Binder contacts on a strand and loop surface of the DUF3224 domain-containing protein from Thermocrispum agreste

The surface covered by the binder is a strand near the start of the target chain, the loop that follows it, and a patch contributed by residues further along. The target is a DUF3224 domain-containing protein from Thermocrispum agreste, and the binder is a minibinder of 74 residues. All structures and effects below were computed by a prediction model, and none has been tested by experiment.

Target sequence: MTDNTLTVQTWDEHIVSGSKGTPRVAHAHATYEYAGLIEGASIADALLYYAETGDDGDSTSFALERIEGTVEGRKGSFIVRHEYRISAATHHVSSTFTVVPGSATGELTGMTGSGTTSGSSQTMNYTFEPVFG

Starting binder sequence: DDDVVYTITLTEDEDGVTLELTITDPETGATGTVYVKYNPDNPDDYSYRLEGDLDLLFANPPQIRRLLRRFLAR

Backbone model:
Amino acid sequence: MTDNTLTVQTWDEHIVSGSKGTPRVAHAHATYEYAGLIEGASIADALLYYAETGDDGDSTSFALERIEGTVEGRKGSFIVRHEYRISAATHHVSSTFTVVPGSATGELTGMTGSGTTSGSSQTMNYTFEPVFG
Amino acid sequence: DDDVVYTITLTEDEDGVTLELTITDPETGATGTVYVKYNPDNPDDYSYRLEGDLDLLFANPPQIRRLLRRFLAR
Repeated sequence: MTDNTLTVQTWDEHIVSGSKGTPRVAHAHATYEYAGLIEGASIADALLYYAETGDDGDSTSFALERIEGTVEGRKGSFIVRHEYRISAATHHVSSTFTVVPGSATGELTGMTGSGTTSGSSQTMNYTFEPVFG
Repeated sequence: DDDVVYTITLTEDEDGVTLELTITDPETGATGTVYVKYNPDNPDDYSYRLEGDLDLLFANPPQIRRLLRRFLAR
């Protein structure tokens, strides 16, 4: 039995609109490795809003992430849509995510579902409740 | 932390300046790397990449932040 975790492998970020020290939008391209209910690898792309001084937790973002591997032993790929929140009070990162309808392939075809991610380190925890088609 | 090793490399090309900072834990051999690329002629052209053992990078934030700020010439 393995905990449901995702681990950041790489994170590439750059400002796309605005300037450092101002309200601004950044793009992050990230890769992850999943263990537990989901096993495999993923690539995510996020647009992040930073407030003028927000380098210590005041950001929100949306991301699309394509995951390829297995879900409960069923092989395929799928895309999830995240909404991330960072709490300045707790310095914690969390998201809610849903499977993009129609995105699942292979043995996952028709899968829907939702989940959450949370954590404050390179390895985070997730929940996922798949509904197989 | 007295147990980590830092390596800093500064590279300049036609697109800007790249600072590579690598932290190594000599006991485990684990490494974490941050790359920062900026263009002194275009301050909006700023990016960074993290790879390797990111927890090692973030376990040393005051030292890392001071090194990055010094080399990025704020």

On the target, the strand runs from V8 to I15 and the loop after it holds G18, S19 and K20. Further along lie D56, H91, S120, S121 and Q122. In the starting design, strand 4 of the binder lay beside the target strand. Y48 and L50 made backbone hydrogen bonds with the target's E13 and W11. Y48 also rested on both residues and hydrogen-bonded to E13, R49 formed a salt bridge with D12, and S47 sat against H14. In the loop before this strand, D44 met S19. Past the strand, the backbones of G52 and L54 bonded to Q122, L54 covered V8 and Q122, and D55 bonded to the backbone of Q122. R74 lay near K20, which carries the same charge. This design was the first reference.

With the swaps S47->V, R49->N and L50->I, all on strand 4, the complex was predicted to be less stable than the reference. S47 had touched the target's H14, R49 had paired with D12, and L50 had held W11 through its backbone. The model could not place the mutant with confidence, so its new contacts cannot be read. One likely factor is that N49 has no charge to pair with D12. The reference was kept.

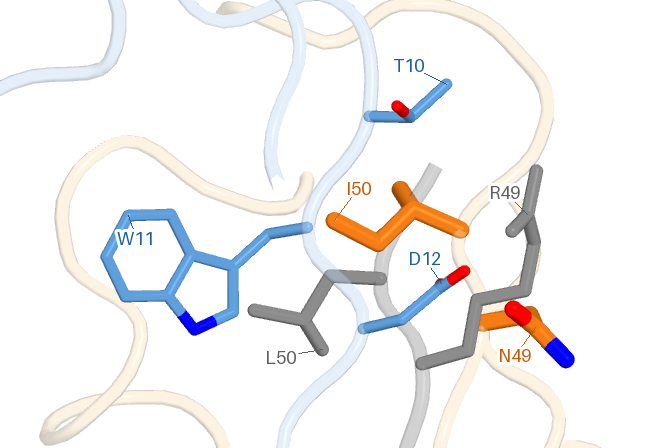
Close-up of the swaps R49->N and L50->I near the target's T10, W11 and D12, with the old side chains in gray, the new ones in orange and the target's residues in blue. Throughout, dashed lines are the polar contacts of just the one model drawn; only those that persist from model to model count as bonds in the text.

The Y48->E and D55->E mutant versus the reference: the mutant was predicted to bind far more weakly. Y48, mid-strand, had lain on the target's W11 and E13, while D55, at the start of helix 1, had bonded to the backbone of Q122. No reliable placement emerged for the mutant. A plausible reason is that E48 brought a negative charge towards E13, which is also negative. The reference stood.

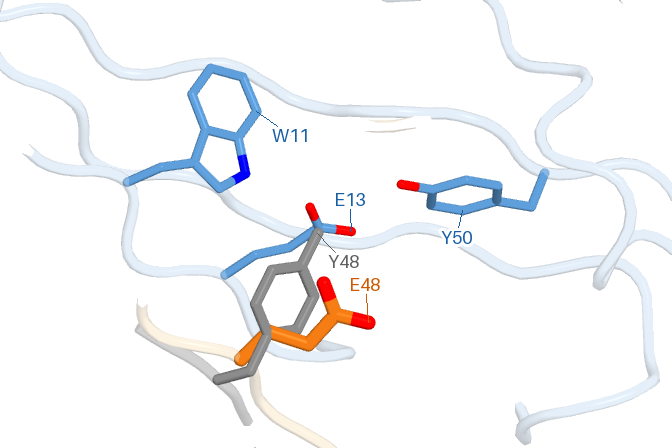
Close-up of the swap Y48->E near the target's W11, E13 and Y50.

Flagging D44->L, S47->L and L54->N: this mutant was predicted to be much looser than the reference. D44 had hydrogen-bonded to the target's S19, S47 had touched H14, and L54 had covered V8 and Q122. The model found no dependable pose. The polar N54 was probably a poor substitute for a greasy side chain beside V8, though the three swaps cannot be separated. None was carried forward.

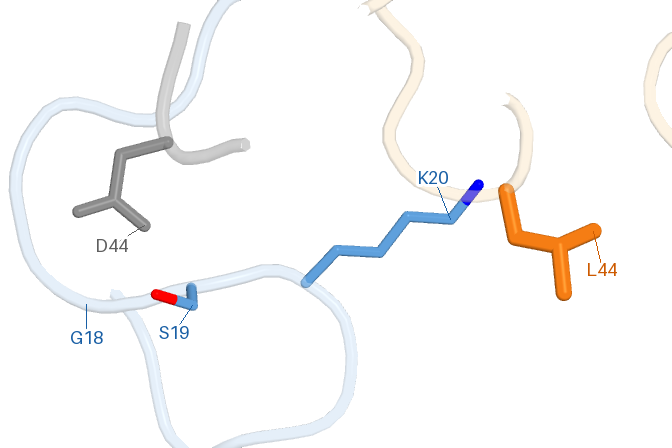
Close-up of the swap D44->L, laid onto the earlier design's pose, near the target's G18, S19 and K20.

Once the binder acquired L50->Q alone, its complex with the target was predicted to be less stable. L50 had met the target's W11 through a backbone-to-backbone hydrogen bond, with no side-chain contact recorded. The mutant had no trustworthy pose. Because any residue but proline could in principle form that backbone bond, the contacts do not explain the loss. L50 stayed in the reference.

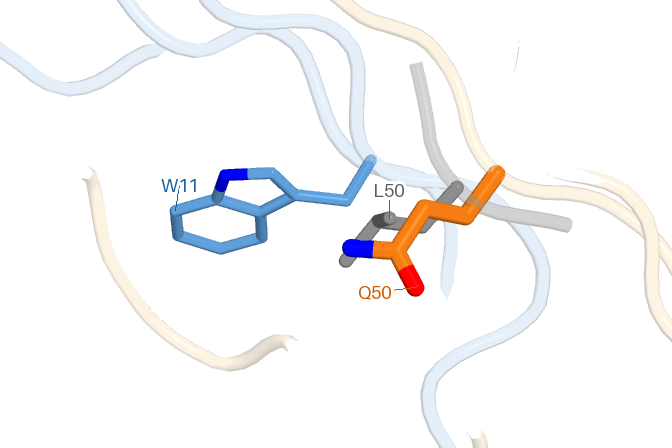
Close-up of the swap L50->Q, laid onto the earlier design's pose, near the target's W11.

The L50->I and L54->I mutant versus the reference: the two were predicted to bind about equally well. I50 kept the backbone bond with the target's W11, and I54 still covered V8 and Q122 while its backbone held Q122. D55 also came to rest on S121. Isoleucine is as greasy as leucine and similar in size, which probably accounts for the small effect. With no gain, neither swap was adopted.

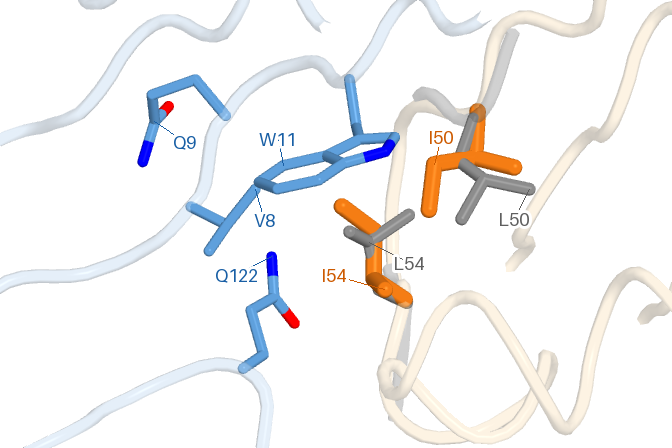
Close-up of the swaps L50->I and L54->I near the target's V8, Q9, W11 and Q122.

Flagging L50->F, L54->F and D55->N: the mutant was predicted to be looser than the reference. The residues replaced had supplied the backbone bond with the target's W11, the cover over V8 and Q122, and the side-chain bond to the Q122 backbone. The new binder could not be positioned with confidence. The added bulk of F50 may have contributed, but nothing here divides the loss among the three swaps. The reference was unchanged.

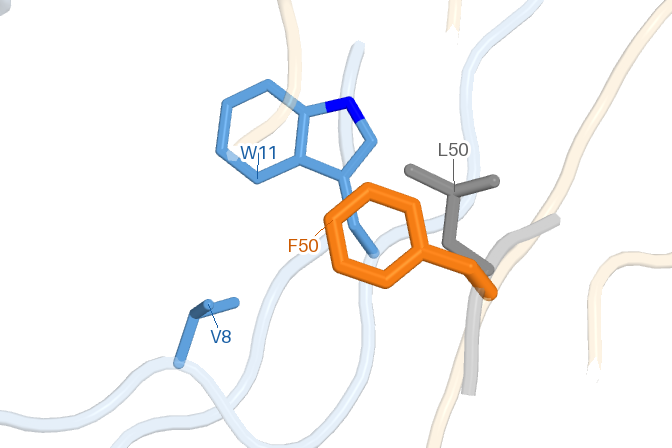
Close-up of the swap L50->F near the target's V8 and W11.

Given D44->Q, S47->H and G52->L, the complex was predicted to be less stable than before. D44 and S47 had touched the target's S19 and H14, and G52, in the loop between strand 4 and helix 1, had bonded to Q122 through its backbone. The mutant's position was too uncertain to interpret. L52 placed a bulky side chain where glycine has none, a possible source of strain. All three swaps were dropped.

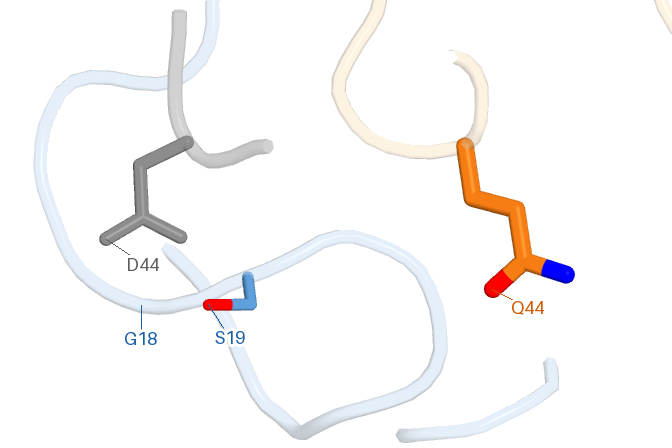
Close-up of the swap D44->Q, laid onto the earlier design's pose, near the target's G18 and S19.

The L54->F mutant versus the reference: the mutant was predicted to bind more tightly. At the start of helix 1, L54 had covered the target's V8 and Q122. F54 kept both contacts, along with the backbone bond to Q122, and also reached Q9, T10 and W11. As this was the only swap, the predicted gain belongs to it, and the larger aromatic side chain probably explains the wider contact. F54 entered the reference.

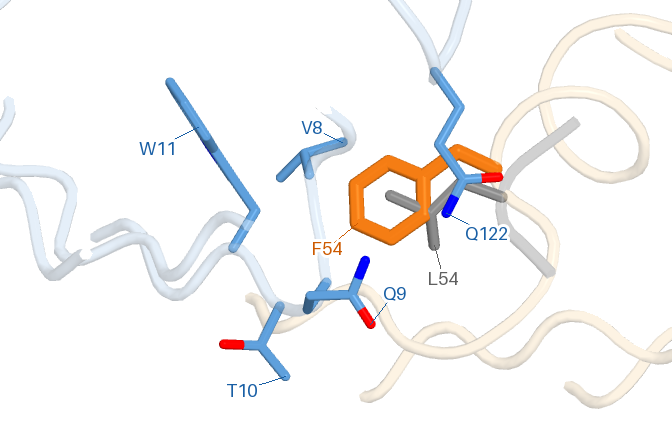
Close-up of the swap L54->F near the target's V8, Q9, T10, W11 and Q122.

Flagging D44->N, R49->L and F54->T: this mutant was predicted to be far looser than the reference. In the updated pose D44 only grazed the target's I15, while R49 still paired with D12 and F54 spread over V8 to W11 and Q122. No firm pose was obtained. The likeliest losses are the charge at 49 and the large greasy surface at 54, in unknown proportion. The reference remained as it was.

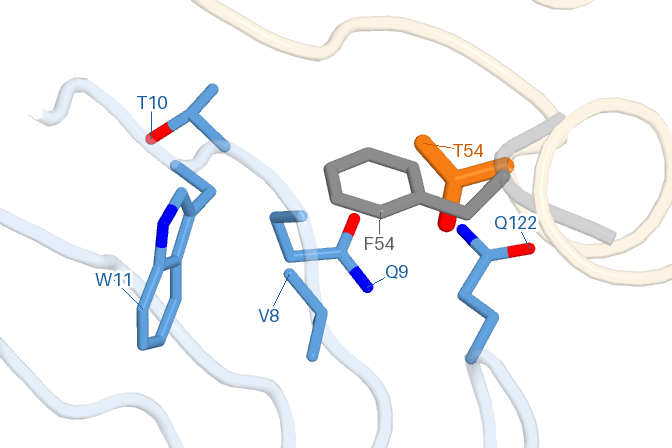
Close-up of the swap F54->T near the target's V8, Q9, T10, W11 and Q122.

When the binder took on Y46->M and L50->A, the complex was predicted to be less stable. Y46, at the start of strand 4, had rested on the target's K20. The pose shifted, and M46 was left with only glancing contact at E13, H14 and I15. A50 kept the backbone bond with W11, so the loss of the tyrosine's contact with K20 is the more visible change, though not a proven cause. Neither swap was kept.

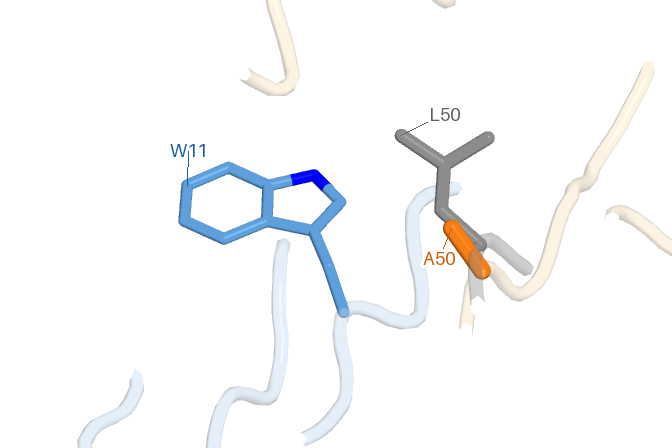
Close-up of the swap L50->A near the target's W11.

The D44->S, Y48->F and P61->L mutant versus the reference: the mutant was predicted to bind more tightly. F48 gave up the side-chain hydrogen bond to the target's E13 but still lay on W11 and E13 and kept its backbone bond. S44 brushed K20, and L61, on helix 1, brushed H91. Elsewhere, Y46 gained a hydrogen bond to K20 and F58 settled on H91. Phenylalanine's greasier ring may suit W11, but the three swaps were not tested apart. All three joined the reference.

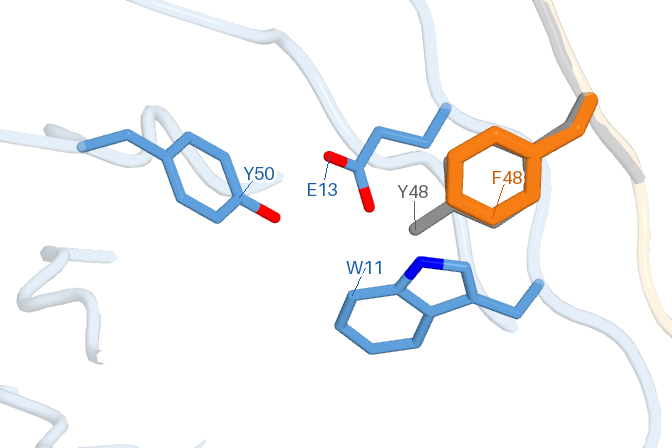
Close-up of the swap Y48->F near the target's W11, E13 and Y50.

Flagging F48->I, F54->H and R69->S: the mutant was predicted to be much looser than the reference. The binder adopted a different pose in which I48 and H54 had no lasting contact with the target, whereas F48 had rested on W11 and E13, and F54 on V8 to W11 and Q122. S69, on helix 1, now touched H91. Losing both aromatic contacts probably outweighed that small addition. The reference was retained.

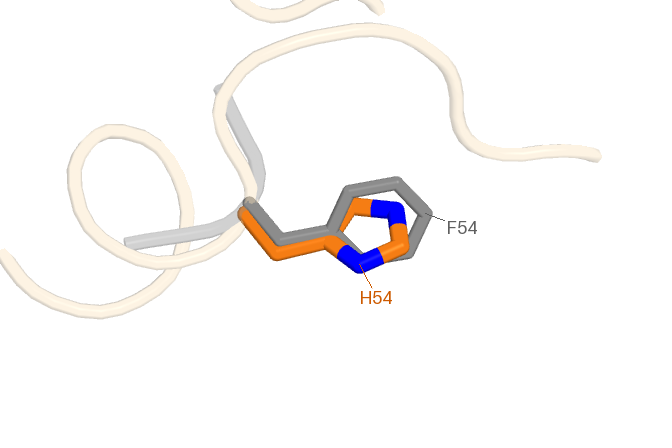
Close-up of the swap F54->H, with the old binder laid onto the new pose and no target residue close enough to be drawn.

With S44->Q, F48->L and D55->F in place, the complex was predicted to be far less stable. S44 had only brushed the target's K20, but F48 had lain on W11 and E13, and D55 had touched S121 and bonded to the Q122 backbone. The mutant's pose could not be trusted. F55 cannot make a side-chain hydrogen bond, which may be part of the reason. No swap was carried forward.

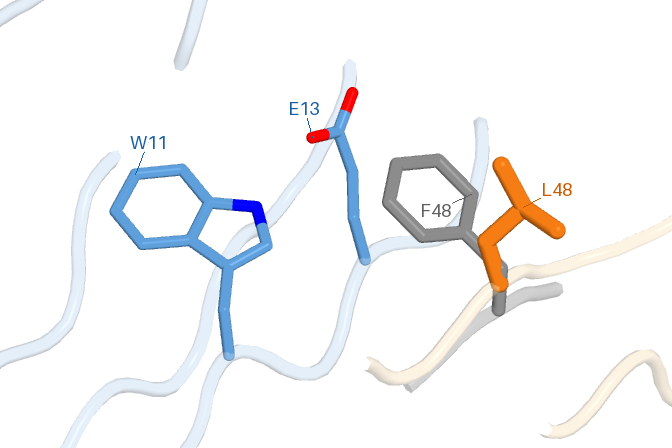
Close-up of the swap F48->L, laid onto the earlier design's pose, near the target's W11 and E13.

The R49->Q, L50->W and F58->L mutant versus the reference: the mutant was predicted to bind far more weakly. R49 had paired with the target's D12, L50 had bonded to W11 through its backbone, and F58, on helix 1, had rested on H91. The model gave no secure placement. Q49 is polar but uncharged, so the lost salt bridge is a reasonable suspect, with the share of the other two swaps unknown. The reference stood.

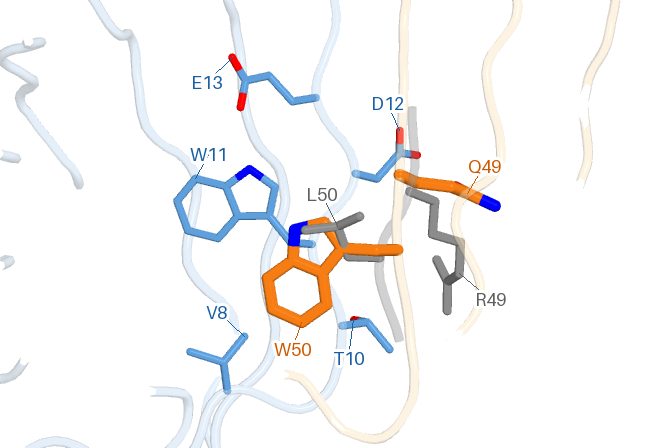
Close-up of the swaps R49->Q and L50->W near the target's V8, T10, W11, D12 and E13.

Flagging F48->Y and F54->S: the mutant was predicted to be looser than the reference. Y48 restored the starting residue, yet the binder took up another pose and neither Y48 nor S54 held a steady contact with the target. Since tyrosine had made contact there in the starting design, the small, polar S54 is the likelier weak point, though the pair was tested only together. F48 and F54 were retained.

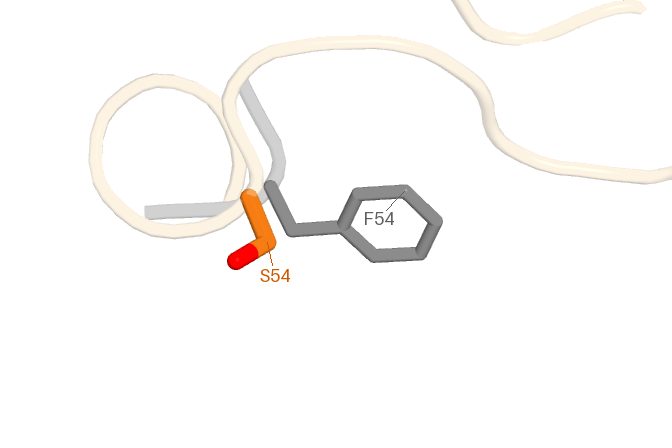
Close-up of the swap F54->S, with the old binder laid onto the new pose and no target residue close enough to be drawn.

After F54->L and L61->R, the complex was predicted to be about as stable as before. L54 drew back to the target's V8 and Q122, while R61 rested on H91 and hydrogen-bonded to it. S44 gained hydrogen bonds to S19 and the G18 backbone, and Y46 exchanged its bond to K20 for a backbone bond with I15. These gains may have offset the smaller side chain at 54. The reference kept F54 and L61.

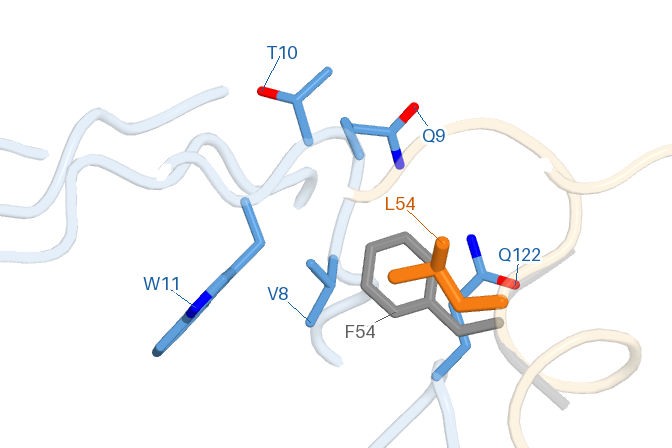
Close-up of the swap F54->L near the target's V8, Q9, T10, W11 and Q122.

The P43->D, F58->L and R65->K mutant versus the reference: the mutant was predicted to bind more tightly. D43, in the loop before strand 4, formed a backbone-to-backbone bond with the target's K20, which P43 had not touched. L58 still rested on H91. K65, on helix 1, made a salt bridge with D56, where R65 had only grazed it. S44 bonded to the G18 backbone, and Y46 again traded its K20 bond for a backbone bond with I15. The new charge pairing probably helped, but credit is shared. All three swaps were adopted.

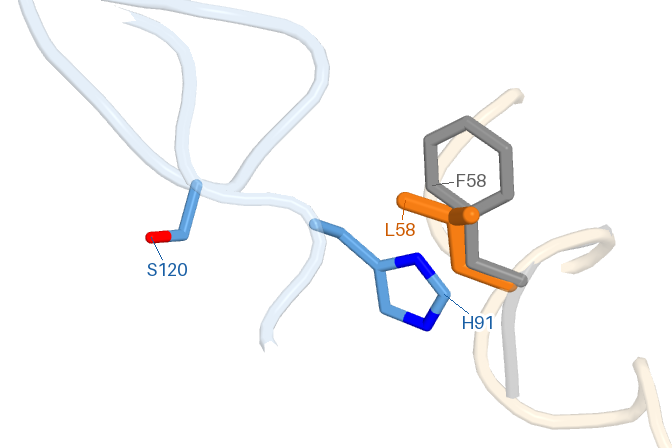
Close-up of the swap F58->L near the target's H91 and S120.

Flagging D43->S, Y46->L and K65->Y: the mutant was predicted to be much looser than the reference. S43 lost the backbone bond and merely skimmed the target's I15, S19 and K20. L46 kept its contacts with I15 and K20, including the backbone bond. Y65 had no steady contact, and being uncharged it could not replace the salt bridge with D56, a probable part of the loss. The reference was unchanged.

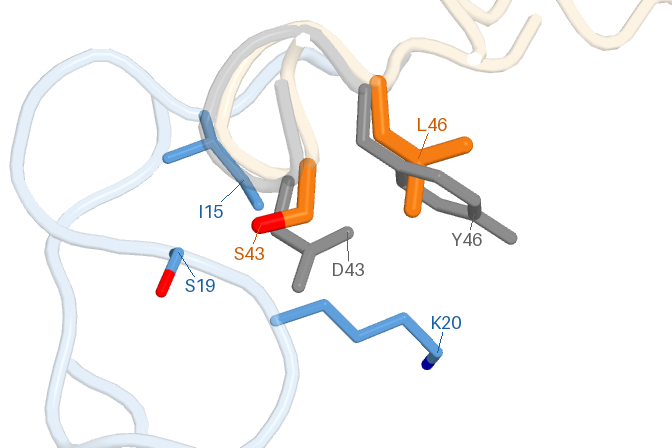
Close-up of the swaps D43->S and Y46->L near the target's I15, S19 and K20.

Once the binder acquired K37->R and L72->M, the complex was predicted to be more stable. K37, on strand 3, had no steady contact with the target, and neither did R37. L72, near the end of helix 1, had none either, and M72 only grazed K20. Contacts this slight do not explain the gain, and the two swaps were not separated. Both entered the reference.

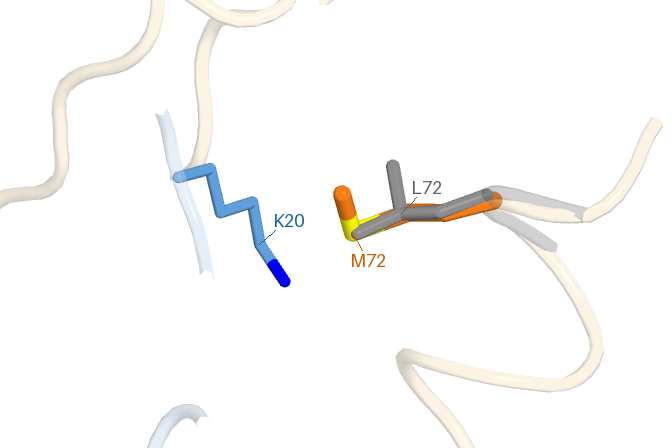
Close-up of the swap L72->M near the target's K20.

This last reference was the best design overall, and it was predicted to bind far more tightly than the starting design. It differs from the start by R37, D43, S44, F48, F54, L58, L61, K65 and M72.

Final binder sequence: DDDVVYTITLTEDEDGVTLELTITDPETGATGTVYVRYNPDNDSDYSFRLEGDFDLLLANLPQIKRLLRRFMAR

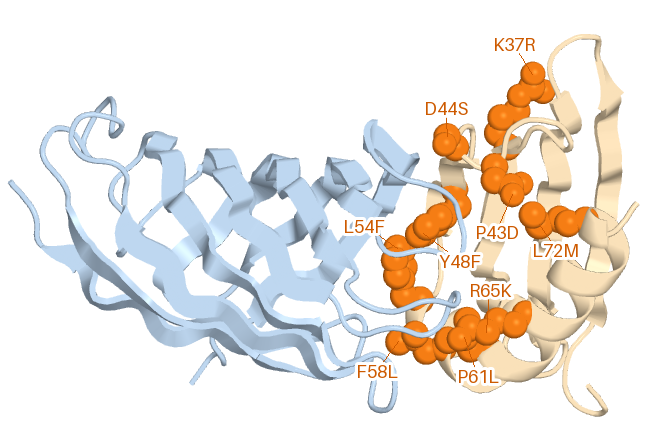
The whole final complex, with the target in pale blue, the binder in pale orange and the side chains that differ from the start shown as orange spheres.

Taken together, the predictions favor a binder whose strand 4 lies along the target's strand from W11 to I15, tied to it by the backbones of residues 46, 48 and 50. Position 54 carries much of the remaining contact and wants a large greasy side chain over V8 and its neighbors. Phenylalanine was favored over leucine when tested alone, and N, T, H and S all appeared in weaker mutants, though always with other swaps. Position 48 seems to want an aromatic ring against W11 and E13. A negative charge is best avoided there, and I and L fared poorly in combination.

Position 49 faces D12 and appears to need a positive charge, since N, L and Q each came with a predicted loss, though never alone. Position 65 likewise suits lysine opposite D56. At 55, aspartate is the safest choice for reaching the Q122 backbone, because E, N and F all appeared in weaker combinations. The predictions also favor keeping S47 against H14 and G52 beside Q122, on evidence only from mutants with several swaps.

Position 50 shows no side-chain contact, yet glutamine alone was predicted to weaken binding. Leucine is the safe choice and isoleucine was tolerated in one pairing, while F, A and W accompanied losses. Near K20, D43 and S44 were part of favored combinations, and Y46 is best kept. Around H91, leucine at 58 and 61 fits the best design, but F58 and R61 also made contact there, so the requirement looks looser. The benefit seen with R37 and M72 has no clear explanation in the contacts and should not be turned into a rule.